How can a small helical binder cover a surface where greasy and charged side chains lie close together? It has to shelter the hydrocarbon from water while leaving the charges either solvated or suitably paired. The target here is the flagellar basal body rod protein FlgB from Chthonomonadetes, and the binder is a 64-residue design that meets it with two helices.

Target sequence: MLDRILEPRALQAAAAALDGLSARHAAIADNIANVNTPGYKRKDVLFEAQLEEALETSSPGSRLPALKPQVVRDTATTLRTDGNNVDIEREAVALAENSIRYEAVTEYVAGFFSNLKQIINGAK

Starting binder: MSEELKKLLKELEPLIDEYQSTDKELKKAKGKDKEKLFEELRAILKEIIKTKEKIQKVIEREKQ

Predicted complex (target, then binder):
Amino acid sequence: MLDRILEPRALQAAAAALDGLSARHAAIADNIANVNTPGYKRKDVLFEAQLEEALETSSPGSRLPALKPQVVRDTATTLRTDGNNVDIEREAVALAENSIRYEAVTEYVAGFFSNLKQIINGAK
Amino acid sequence: MSEELKKLLKELEPLIDEYQSTDKELKKAKGKDKEKLFEELRAILKEIIKTKEKIQKVIEREKQ
């Protein structure tokens, strides 16, 4: 019973995912705020590959290493003559997708806790 | 079960309840309210993980 409460990977992976999604949300919001800033290069946040690699290379019973979402700028593209590459419609879609992913992770955690509470109460 | 472990399990239960209550509010929320609830859920989850780690340490110590 207590071993299920102590499952180390699921909650740590969820927390890391929320950290990455929160950082990406902020980056997308910054992009939108700079849609008219001459020369601005949009930001992105990379974290899923890093998280996936950590899950593949660590032991299931071990703690995940601390992961930092990686903020990068897209300097390879232009959209406007002033060098700004913010596409507001694409940023709005990215923001909506990020929110959906965030909700999926939070709902997964809520379901995990519902199951855990039933096990704890049933053990009484 | 030790008194320290019982205390930690009692601390864990209301955090789980708070997470689940906040998650229900998230499903109704929009805009800025949703963003605030995202951050609250993230913070609550981190507290749950912290408490879980304390429980793990107590269990490890008491095995000896």
């Amino acid at each position: 019973m207590l071993d299920r409460i102590l499952e180390p990977r699921a909650l740590q992976a969820a927390a890391a995912a929320l950290d990455g999604l929160s950082a990406r949300h902020a980056a997308i919001a910054d992009n939108i705020a700079n849609v008219n800033t001459p020369g601005y290069k949009r930001k992105d946040v990379l974290f899923e590959a890093q998280l996936e690699e950590a899950l593949e290379t660590s032991s299931p019973g071990s703690r995940l290493p601390a992961l930092k979402p990686q903020v990068v700028r897209d300097t390879a593209t232009t959209l406007r003559t002033d060098g700004n590459n913010v596409d507001i419609e694409r940023e709005a879609v990215a923001l909506a997708e990020n929110s959906i992913r965030y909700e999926a992770v939070t709902e997964y955690v809520a379901g995990f806790f519902s199951n855990l509470k039933q096990i704890i109460n049933g053990a009484k | 079960m030790s008194e320290e472990l019982k205390k930690l399990l009692k601390e864990l239960e209301p955090l789980i309840d708070e997470y689940q209550s906040t998650d229900k509010e998230l499903k109704k929320a929009k805009g800025k309210d949703k963003e605030k609830l995202f951050e609250e859920l993230r913070a609550i989850l981190k507290e749950i993980i912290k408490t879980k780690e304390k429980i793990q340490k107590v269990i490890e110590r008491e095995k000896q």

Every structure and outcome below is a model's prediction, untested by experiment. Each step edits the binder and is compared with the parent, the best design up to that point.

What do E39F+E53K do on the binder's second helix?

Prediction: The design ranks worse. F39 gives up the glutamate's hydrogen bond to target S22 and finds no lasting partner. K53 replaces a salt bridge to target R63 with two positive charges side by side. Either could account for the decline, and the starting design remains the parent.

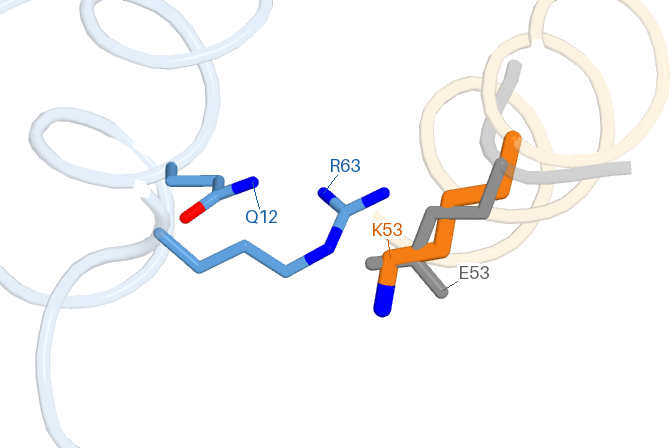
E53K beside target Q12 and R63, with the old side chain gray, the new one orange and target residues blue. The close-ups each come from a single predicted structure, whose polar contacts are dashed; the text follows the consensus of the predictions, so the two can differ.

How does K46M+I55V fare, on the same helix?

Prediction: The modelled interaction gets much weaker. Methionine cannot keep the salt bridge from binder K46 to target D19, and neighboring binder R42 loses contact with target L18 and S22. The smaller V55 still reaches target L6. The lost charge pair is the likelier cause, though neither edit is tried alone.

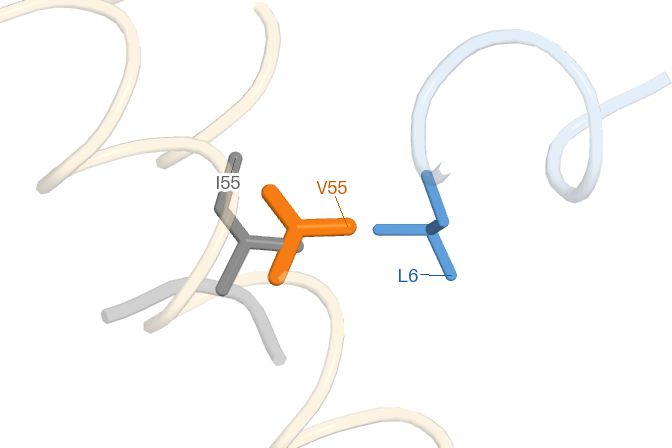
I55V next to target L6.

What about I16M+F38W, one edit on each helix?

Prediction: This pair ranks better. M16 keeps isoleucine's contacts with target F113 and K117 and also reaches L116. W38 retains the backbone hydrogen bond and contact with target Y102, while its larger ring lies against H25 and S99 in place of E103. Broader coverage may explain the gain, and both edits enter the parent.

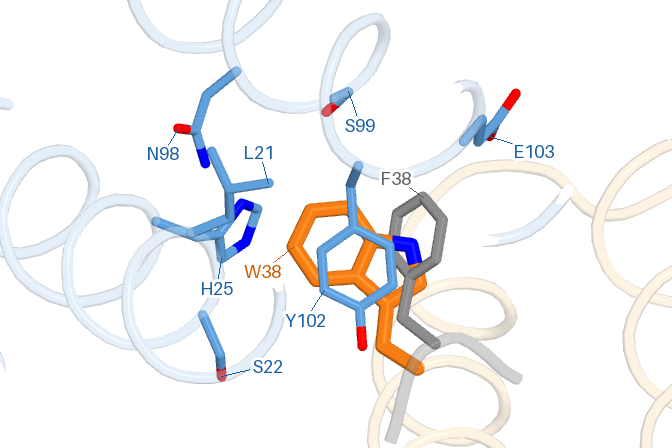
F38W among target residues including H25, S99, Y102 and E103.

What follows from K52R+I59V, toward the end of the second helix?

Prediction: The ranking is essentially unchanged. Binder K52 lies against target L6 and L11 and hydrogen-bonds to the backbone of E7, whereas R52 trades these for contact with P8. V59 meets target L6 as isoleucine does. The rearrangement brings no net benefit, so the parent stays.

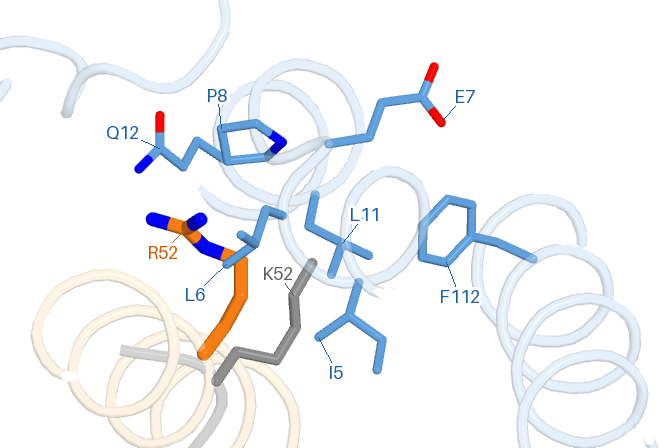
K52R with nearby target residues including L6, E7, P8 and L11.

How is Q20R+K34L judged?

Prediction: It is computed to be strongly unfavorable. Binder Q20 hydrogen-bonds to target S114, K117 and the backbone of A110, but arginine keeps only the bond to S114 and may be repelled by K117. At the start of the second helix, L34 forfeits the salt bridge to target E103 and merely grazes H25. The two losses cannot be separated here.

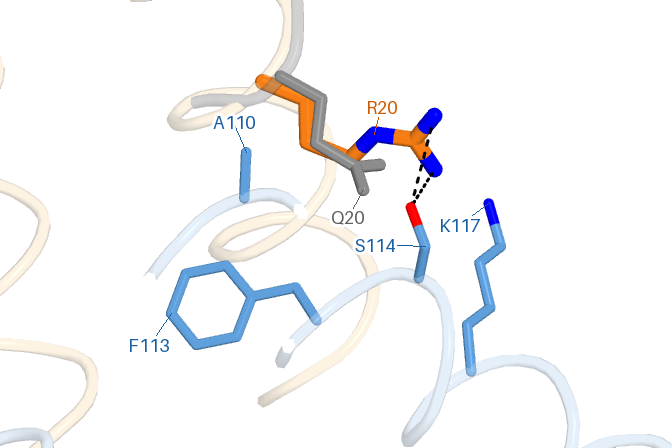
Q20R facing target A110, F113, S114 and K117.

What happens with E35Q alone?

Prediction: It ranks about level with the parent and is not kept. Glutamine still hydrogen-bonds to target H25, with less close contact otherwise. An amide can accept a hydrogen bond much as a carboxylate can, which suggests that the negative charge is dispensable here.

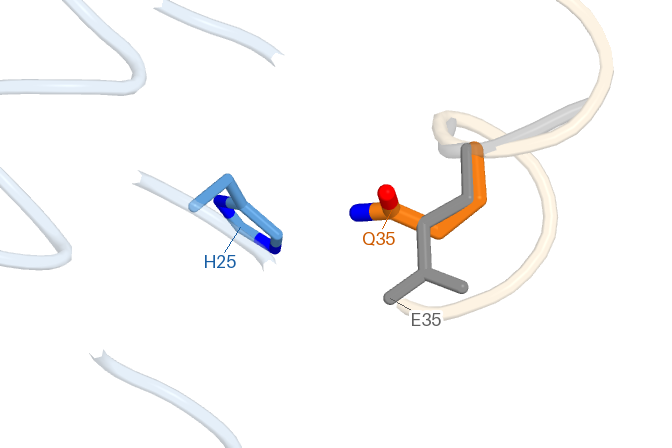
E35Q beside target H25.

And Q20V, in the middle of the first helix?

Prediction: There is no appreciable change, and the parent stands. Valine rests against target A110 but makes none of glutamine's hydrogen bonds. Those bonds therefore seem to add little on balance, perhaps because water competes for them. The earlier drop with Q20R+K34L more likely reflects the arginine itself or the lost lysine.

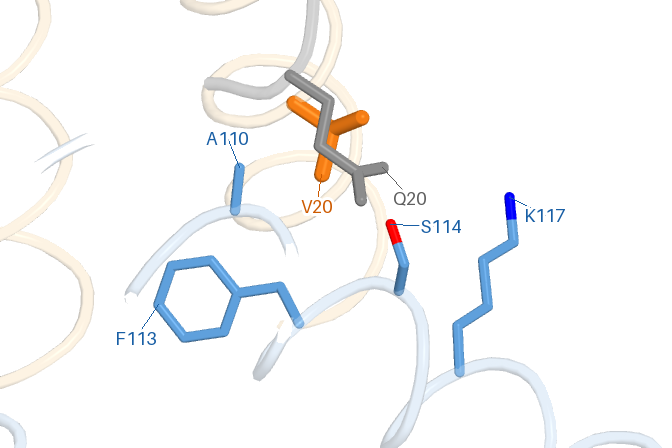
Q20V near target A110, F113, S114 and K117.

What does the neighboring edit Y19M do?

Prediction: The variant ranks far worse, and the model can no longer place the binder reliably. In the parent, binder Y19 nestles among target T106, V109, A110 and F113 and hydrogen-bonds to the T106 backbone. Methionine offers neither a rigid ring nor a hydroxyl, so this tyrosine appears to anchor the interface through shape, hydrogen bonding or both.

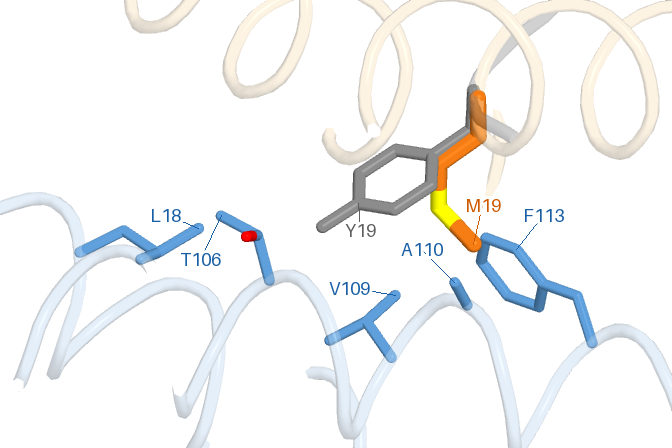
Y19M laid onto the parent's pose, with target L18, T106, V109, A110 and F113.

How do L9I+K27R compare, toward opposite ends of the first helix?

Prediction: They leave the ranking much as it is. I9 keeps the contact with target I120 and adds I5. R27 forms a salt bridge with target E107, which lysine only brushes. A charge pair at the rim may repay little more than the water it displaces, and neither edit is retained.

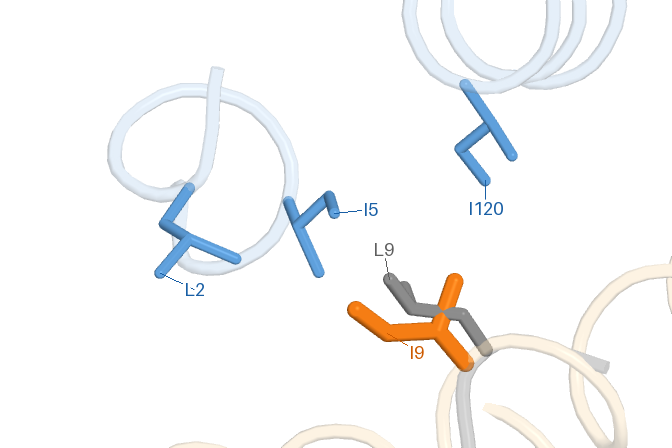
L9I near target L2, I5 and I120.

What is the effect of D23Y+I48V?

Prediction: The modelled interaction gets stronger. Binder D23 touches and hydrogen-bonds to target T106, whereas Y23 spreads across T106, E107 and A110. The ring covers more surface and removes a negative charge near E107, a plausible source of the gain. On the second helix, V48 preserves the contact with target F113. The edits share the credit, and both are carried forward.

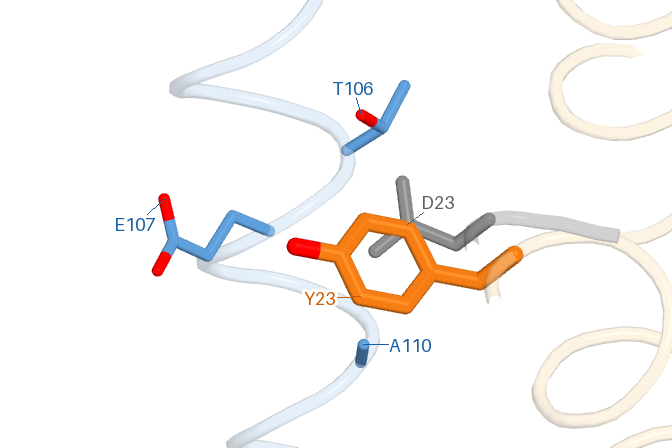
D23Y against target T106, E107 and A110.

Where does E13Q, on the first helix, leave the design?

Prediction: It comes out about even, so the parent is unchanged. Binder E13 only skims target N121 and K124, and Q13 is similarly distant from K117 and N121. With so little contact either way, the charge seems to matter little.

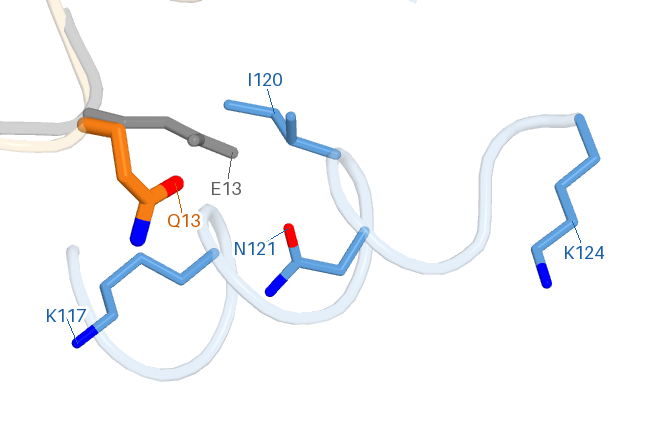
E13Q near target K117, I120, N121 and K124.

What comes of K52M?

Prediction: The edit is computed to be favorable and joins the parent. In the design it modifies, binder K52 lies against target I5 and L6, while M52 fits against L6, P8 and L11. A flexible, uncharged chain probably suits this nonpolar patch because it has no charge to strip of water. That reading also fits the lack of gain when arginine occupies the position.

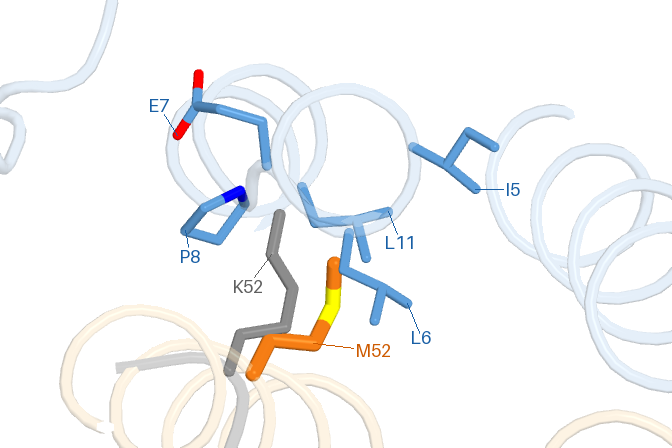
K52M among target I5, L6, E7, P8 and L11.

How does L9I+W38F perform?

Prediction: The result is roughly a tie, and the parent is retained. I9 sits more closely against target L6 and I120 than leucine does. F38 loses target H25, S99 and the hydrogen bond to E103, but still touches Y102 and E103 and keeps the backbone bond to Y102. Either ring may suffice, unless I9 offsets a loss, so tryptophan cannot take sole credit for the earlier I16M+F38W gain.

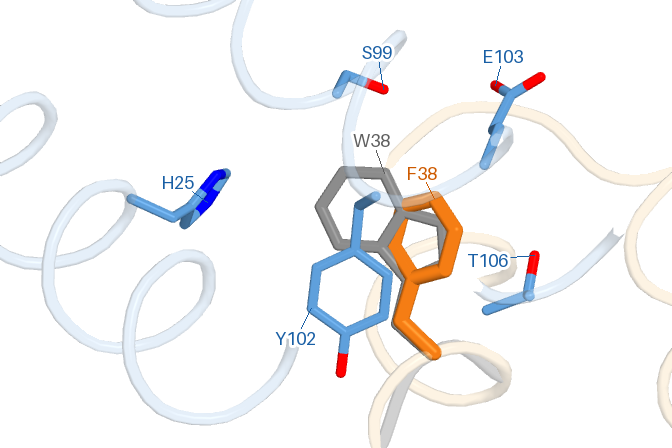
W38F with target H25, S99, Y102, E103 and T106.

What does Y19V+W38S bring?

Prediction: The design ranks much worse. V19 touches only target F113, losing V109, A110 and the hydrogen bond to the T106 backbone. S38 hydrogen-bonds to target Y102 but leaves the surface under the tryptophan ring uncovered. Since Y19M is so damaging alone, losing the tyrosine could explain the drop, and the cost of S38 remains uncertain.

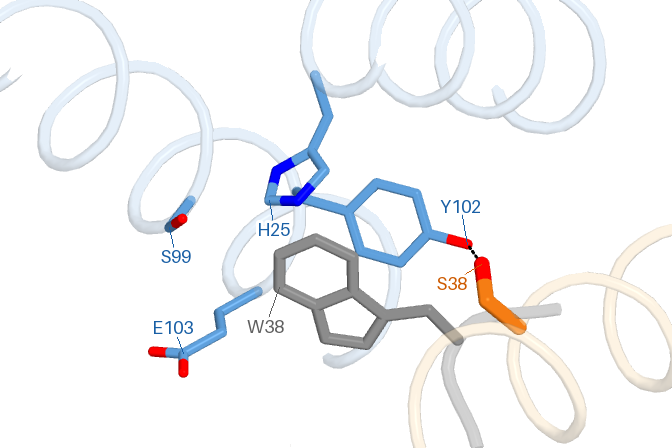
W38S near target H25, S99, Y102 and E103.

What about I59F, near the binder's C-terminus?

Prediction: The modelled interaction holds about steady, and the edit is set aside. Phenylalanine keeps isoleucine's contacts with target L2 and D3 and adds L6. The extra contact yields no advantage, suggesting that side-chain size matters little at this end of the interface.

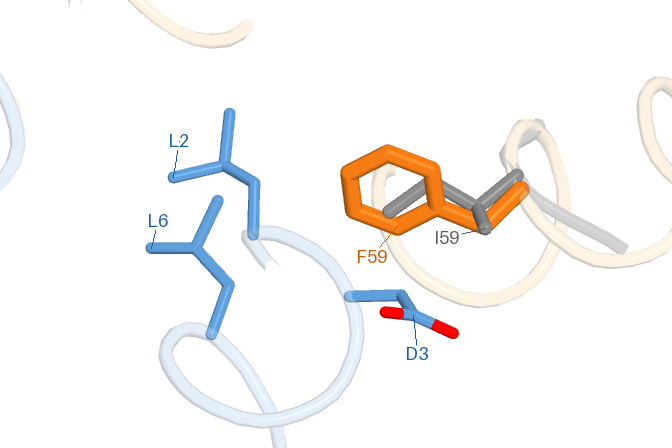
I59F beside target L2, D3 and L6.

How do Y23S+V48P turn out?

Prediction: Together they are computed to be unfavorable. S23 hardly reaches target T106, E107 and A110, which the tyrosine covers. P48 still meets target F113, but proline lacks the backbone NH that a helix needs and may distort it. Nearby, binder L45 loses target L11 and A14, and binder K46 loses its salt bridge to target D19. Both edits are plausible contributors.

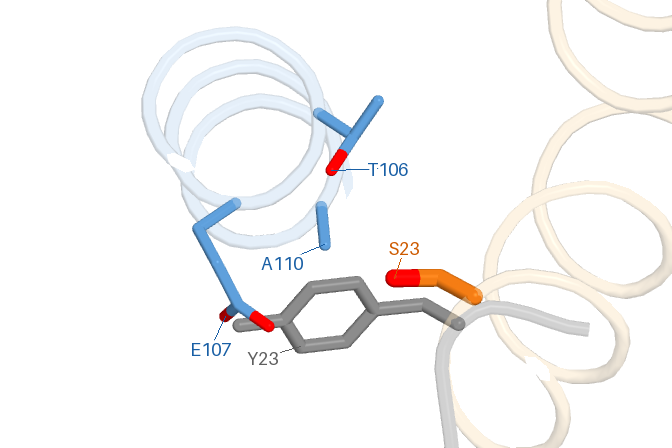
Y23S facing target T106, E107 and A110.

What do L26S+E35Q change?

Prediction: The ranking hardly moves, and the parent is kept. S26, on the first helix, gives up leucine's contact with target E103. Q35 touches target H25 but this time makes no hydrogen bond to it. Neither lost interaction appears essential.

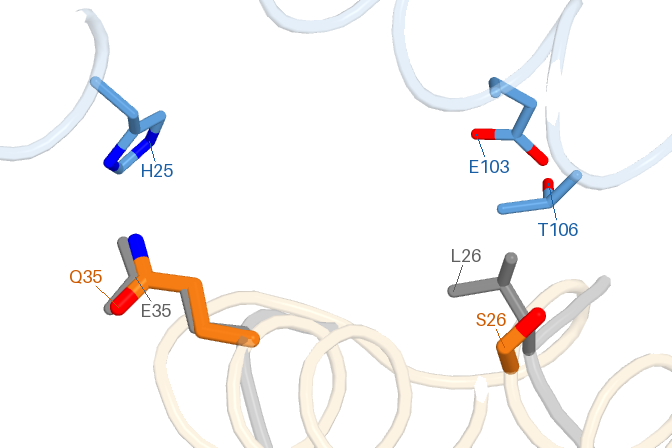
E35Q and L26S with target H25, E103 and T106.

The best design overall carries I16M+D23Y+F38W+I48V+K52M. It ranks far better than the start, and its interface is predicted with confidence.

Final binder: MSEELKKLLKELEPLMDEYQSTYKELKKAKGKDKEKLWEELRAILKEVIKTMEKIQKVIEREKQ

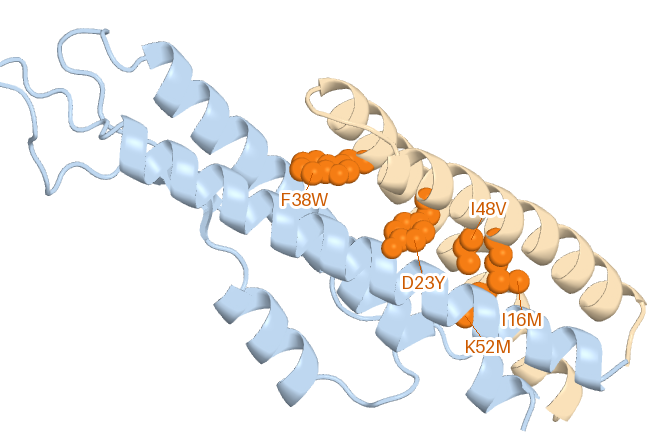
The final complex, with the target pale blue, the binder pale orange and the side chains that differ from the start as orange spheres.

What does this target want from a binder?

The predictions favor a nonpolar and aromatic core with well-placed charges around it. The clearest requirement is tyrosine at binder position 19, against target V109, A110 and F113 and bonded to the T106 backbone. The clearest single gain is methionine at 52, against target L6, P8 and L11. Paired edits also support tyrosine at 23, methionine at 16 and an aromatic ring at 38, with valine or isoleucine at 48. Binder L45 and I49, never edited, complete the nonpolar cover around target L11.

Around this core, the predictions favor keeping binder K46 with target D19, binder K34 with target E103, binder E53 with target R63 and binder E39 with target S22, although each is changed only alongside another edit. Binder positions 9, 13, 26, 27, 35 and 59 tolerate the substitutions tried, and position 20 accepts valine. The changes to avoid are replacing binder Y19 and, on the evidence of paired edits, breaking those salt bridges, putting positive charge beside target R63 or K117, shrinking the rings to serine or placing proline within a helix.